A phenylalanine on a target loop, with a leucine and two tyrosines just after it, gives this binding site a conspicuously oily patch. The target is UPF0275 protein PM0489 from Pasteurella multocida, or possibly one domain of it, and the binder is a 94-residue miniprotein. All structures and outcomes here are computed, not measured.

Target sequence: MILSFEYINSFNRLIPICDSCSNYPIGSYVATYIRLFGKNEFEEKGIYDDIVNISIENEFVGFDGIDAFIEGDKVRIGFYLYGKGDEPEDYDPEESEFEIIDRKELIYILKRWKVFIHKPITDPHYQEIIDTKEAYL

Starting binder: MKDYKPVVFKITFEKDEEKKILTVEGVEAKIVTEEELKKYDFKDSKDEKYLANSLLDGLFAEKNPEYIEFYKKMMAAIGAKKQAKKLGWRKKIK

Initially, the binder's third helix lies across target Tyr24, Thr32, Gly65 and Phe79, and its fourth strand meets target Leu81 and Tyr82. Each mutant is built on the running best, beginning with this design. Mutations always refer to binder residues.

With Lys73→Ser and Ile78→His, the binder likely ranks alongside the running best. Both sit in the third helix. Serine gives up a salt bridge to target Glu97, while histidine stays against target Gly65 and also reaches Phe79. The loss and gain may cancel, and neither mutation is kept.

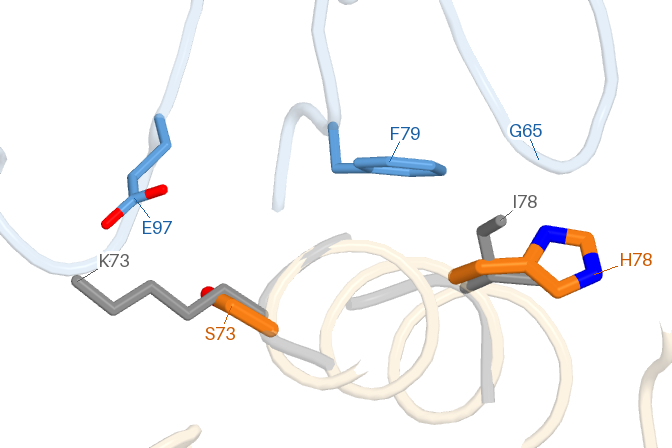
Lys73→Ser and Ile78→His, with old side chains gray, new ones orange, and target Gly65, Phe79 and Glu97 blue. In every panel, a dashed line is a polar contact in that particular model; the discussion ignores those that don't recur across predictions.

The mutant Tyr4→Gln is predicted to underperform the running best by a wide margin. This loop tyrosine hydrogen-bonds to target Glu6 and Asp19 and rests against Ile8 and Ile17. With glutamine, the binder cannot be placed reliably. Glutamine can still form hydrogen bonds, so the ring's bulk or reach may be what is missing. Tyrosine stays.

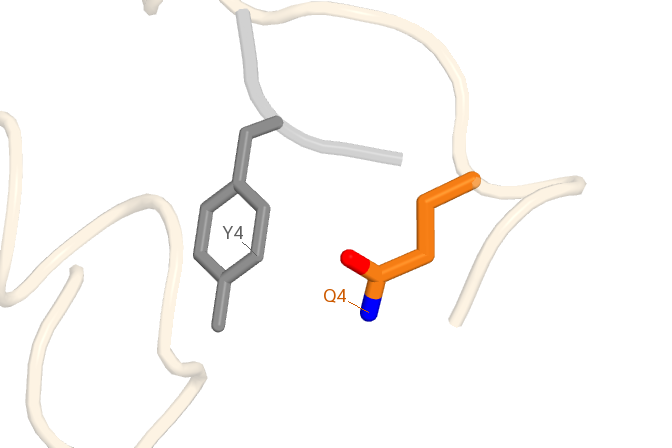
Tyr4→Gln, with the old binder laid onto the new pose and no target residue near enough to draw.

Next come Tyr4→Gln, Ala52→Val and Phe60→Leu, and the predicted call is greatly reduced binding. Beforehand, binder Ala52 in the third strand has no steady partner, and Phe60 in the second helix touches target Tyr24. Again no trustworthy pose emerges, and the mutant is dropped. Losing the tyrosine could suffice, so we learn little about the other two mutations.

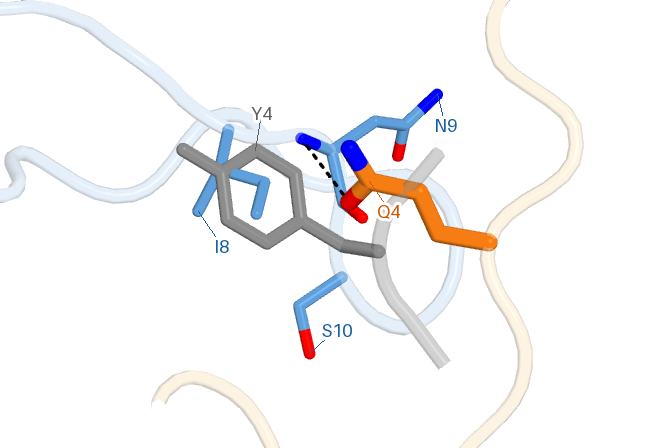
Tyr4→Gln near target Ile8, Asn9 and Ser10, with the old binder superposed on the new pose.

If the binder is given Glu34→Val, Lys73→Arg and Met74→Ile, it will likely bind far worse. Binder Glu34, in the first helix, hydrogen-bonds to the backbone of target Phe11. The lysine pairs with target Glu97, and the methionine lies against target Thr32 and Phe79. Beta-branched valine and isoleucine may suit these helices poorly, but the new pose is too uncertain to suggest a culprit. All three are discarded.

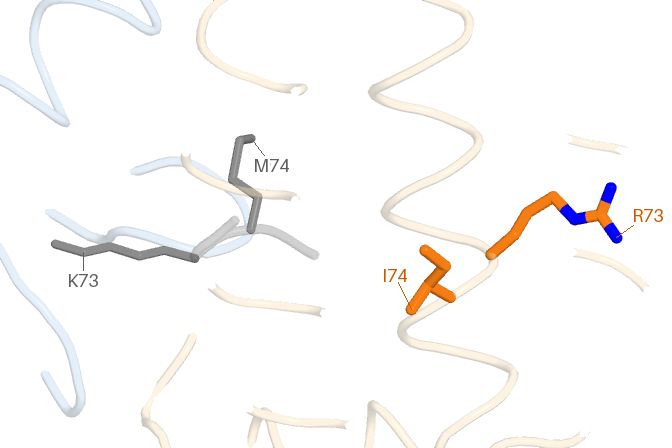
Met74→Ile and Lys73→Arg, with the old binder overlaid on the new pose and no target residue within drawing range.

With Lys91→Val, the binder likely ranks above the running best. This fourth-strand position loses a hydrogen bond to the backbone of target Leu81, but retains its packing against Leu81 and Tyr82 and its backbone hydrogen bond to the latter. A compact, nonpolar side chain plausibly suits these oily neighbours better than a charged one. Valine is carried forward.

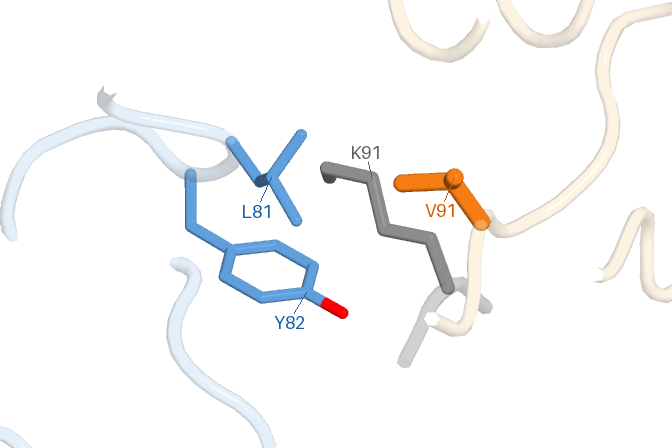
Lys91→Val beside target Leu81 and Tyr82.

For the pair Ile78→Tyr and Arg90→Ile, the computed standing matches the running best. Tyrosine adds target Asp64 to the existing Gly65 contact. In the fourth strand, arginine's packing against target Pro88 gives way to isoleucine's faint touch on target Tyr82. This may be an even trade, and neither is retained.

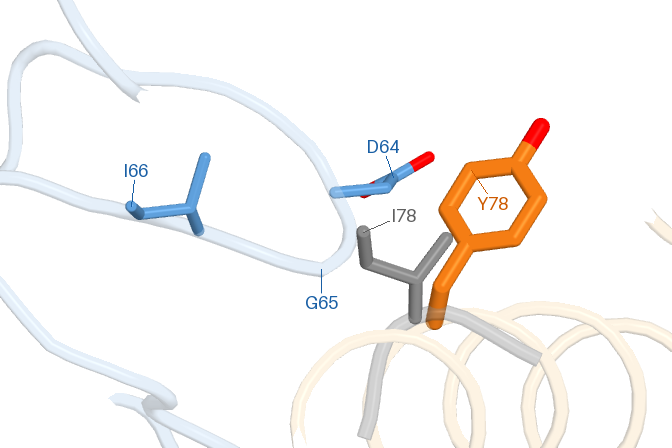
Ile78→Tyr beside target Asp64, Gly65 and Ile66.

Now consider Val91→Pro, which is predicted to enhance binding. Proline makes the same contacts with target Leu81 and Tyr82, including the backbone hydrogen bond, so contacts do not explain the gain. Its ring restricts the backbone and may hold the strand in a shape that fits. This mutant becomes the running best.

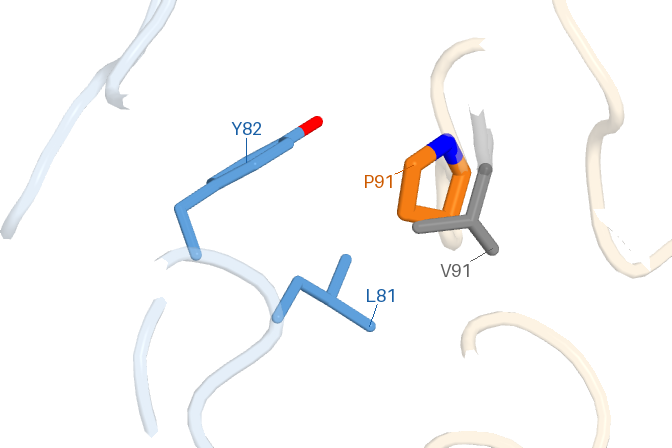
Val91→Pro beside target Leu81 and Tyr82.

Given Asp3→Leu, the binder will likely bind no differently. The loop aspartate hydrogen-bonds to target Asn9, whereas leucine finds no lasting partner. New contacts elsewhere, including binder Met1 against target Tyr7 and Ile8, may compensate. Aspartate remains.

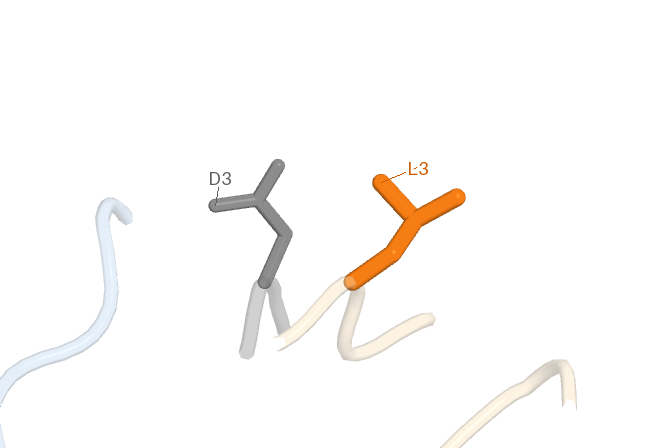
Asp3→Leu, with the old binder laid onto the new pose and no target residue close enough to show.

With Leu55→Ala, Met74→Tyr and Ala77→Val, the binder likely ranks above the running best. Shortening the loop leucine costs only a glancing contact with target Ser10. In the third helix, tyrosine keeps methionine's target partners, Thr32 and Phe79, and adds Gly65 and Ile66. Valine settles against target Gly65, Phe79 and Leu81, which alanine only grazes. Fuller packing is a reasonable explanation, though no single mutation can take the credit. All three go forward.

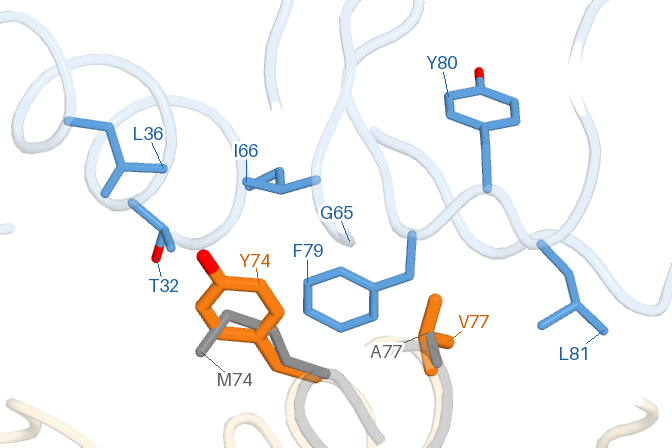
Met74→Tyr and Ala77→Val among target residues including Thr32, Gly65, Ile66, Phe79 and Leu81.

The mutant Lys81→Val is predicted to match the running best. This third-helix lysine forms a salt bridge with target Asp64 and touches target Leu81. Valine contacts both without the charge, suggesting that the salt bridge is dispensable here. The running best is unchanged.

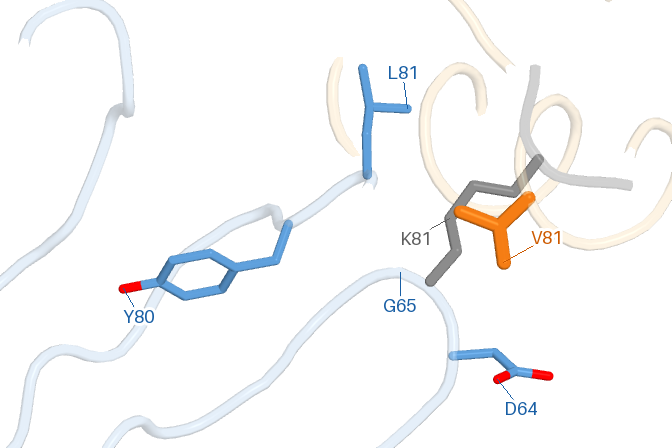
Lys81→Val near target Asp64, Gly65, Tyr80 and Leu81.

Next are Tyr74→Met and Ile78→Tyr, and the predicted call is slightly enhanced binding. The restored methionine lets go of target Ile66 but holds Thr32, Gly65 and Phe79, while the new tyrosine covers target Asp64 as well as Gly65. Binder Lys81 gains a hydrogen bond to the backbone of target Asp64, although binder Val77 loses target Gly65 and Phe79. Both mutations are adopted. Their separate effects are unclear, but the earlier gain evidently can survive without tyrosine at position 74.

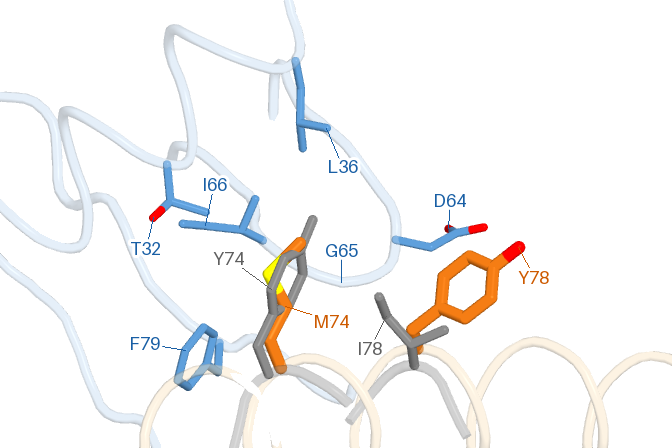
Tyr74→Met and Ile78→Tyr among target residues including Thr32, Asp64, Gly65, Ile66 and Phe79.

If the binder is given Met1→Ser, it will likely bind about as well. The terminal methionine lies against target Asn9 and Leu14, with a backbone hydrogen bond to target His125. Serine merely skims that region, which suggests these contacts contribute little. It is not kept.

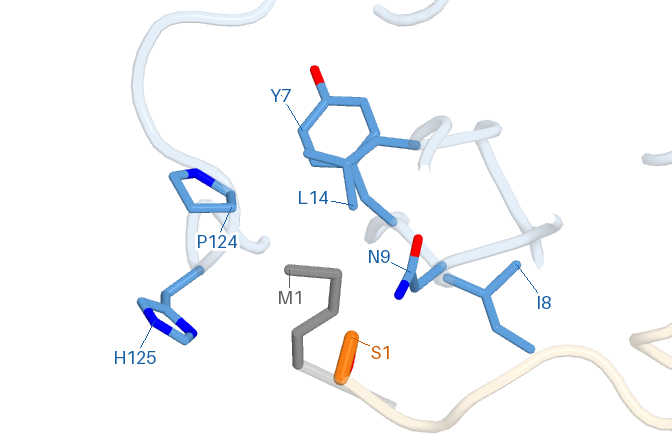
Met1→Ser near target Tyr7, Ile8, Asn9, Leu14, Pro124 and His125.

With Asp57→Gln, the binder likely ranks slightly below the running best. This second-helix aspartate only brushes target Arg35, and glutamine has no steady contact. The small cost may be indirect: binder Glu66 and Tyr67 lose target Tyr24, and the hydrogen bond from binder Tyr67 to target Ser28 disappears, though other contacts form. Aspartate stays.

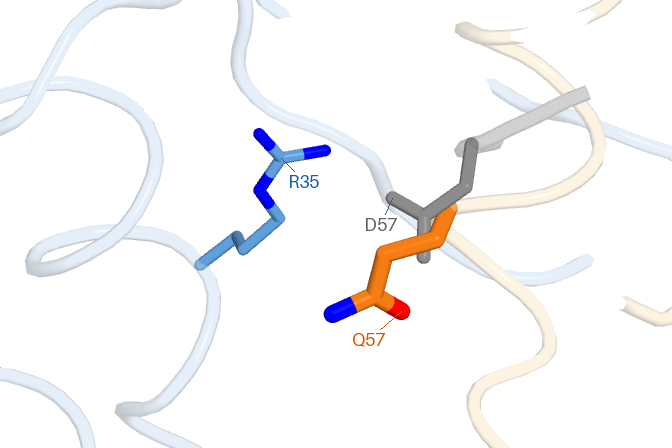
Asp57→Gln near target Arg35.

For Phe70→Leu, the computed standing is plainly below the running best. From the third helix, phenylalanine spans target Tyr24, Ser28, Tyr29, Thr32 and Phe79. Leucine no longer reaches Tyr24 or Thr32, so the broad ring probably fills this aromatic-rich surface better. Phenylalanine is retained.

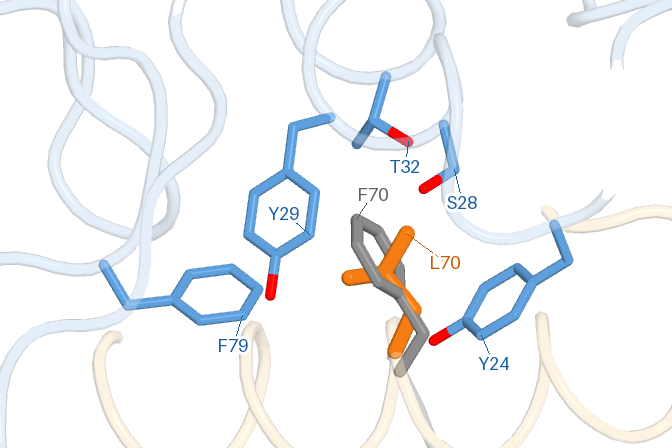
Phe70→Leu among target Tyr24, Ser28, Tyr29, Thr32 and Phe79.

Now take Ala55→Met, Tyr78→Ser and Arg90→Asn, which together are predicted to do little to binding. Methionine grazes target Ser10 and Phe11, where alanine has no steady contact. Serine scarcely reaches tyrosine's partners, target Asp64 and Gly65, and asparagine surrenders target Pro88 and a salt bridge to Asp90. Binder Lys92 takes over that bridge, perhaps cushioning the losses. None is carried forward.

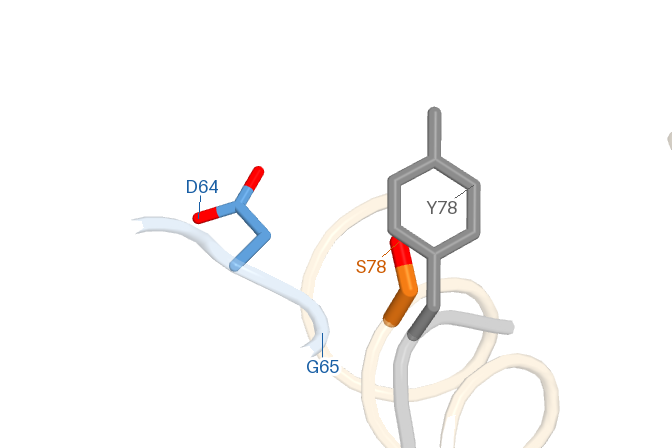
Tyr78→Ser beside target Asp64 and Gly65.

Given Ala55→Glu, the binder will likely bind the target no differently. Unlike alanine, glutamate reaches target Arg35, but it rests there without forming a salt bridge. An added contact need not bring a benefit, and alanine stays.

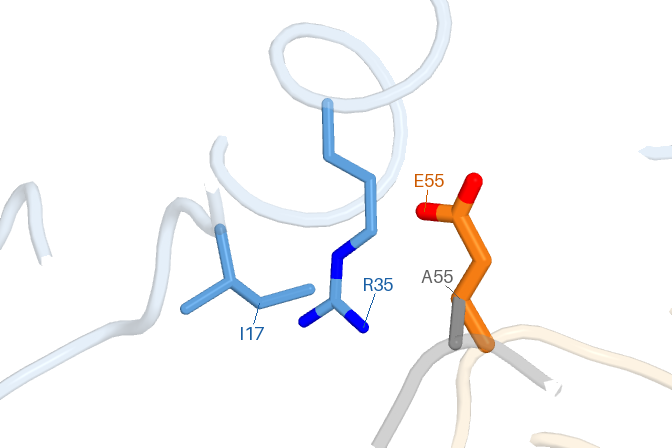
Ala55→Glu near target Ile17 and Arg35.

The overall best is the design reached through Tyr74→Met and Ile78→Tyr. It differs from the start by Leu55→Ala, Ala77→Val, Ile78→Tyr and Lys91→Pro. It is predicted to bind far better than the starting design, with moderate confidence in the modelled interface.

Final binder: MKDYKPVVFKITFEKDEEKKILTVEGVEAKIVTEEELKKYDFKDSKDEKYLANSALDGLFAEKNPEYIEFYKKMMAVYGAKKQAKKLGWRPKIK

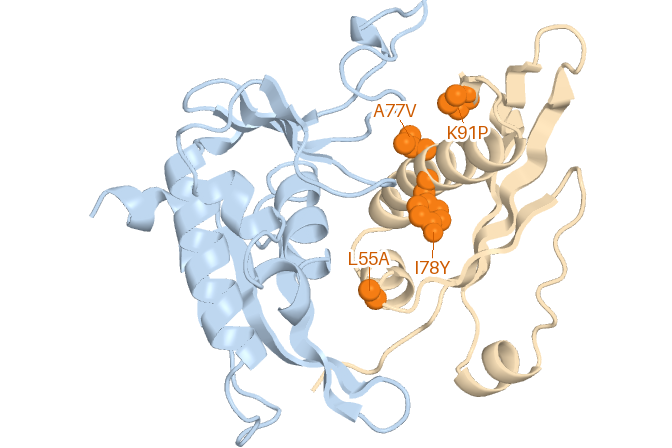
The whole final complex, with the target pale blue, the binder pale orange, and side chains that differ from the start as orange spheres.

The predictions favor a binder whose third helix covers the surface around target Phe79 with nonpolar side chains: an aromatic ring at binder position 70, methionine or tyrosine at 74, and possibly valine at 77. Against target Leu81 and Tyr82, they favor a compact, nonpolar residue at binder position 91, with proline ahead of valine and valine ahead of lysine. Tyrosine at binder position 4 also appears important, at least in the starting design.

Binder positions 1, 3, 55, 78, 81 and 90 look more tolerant, although 78 and 90 change only alongside other mutations. The predictions argue against replacing the rings at positions 4 and 70, against combining Glu34→Val, Lys73→Arg and Met74→Ile, and mildly against glutamine at 57. Overall, they favor well-fitted nonpolar packing more consistently than any individual salt bridge.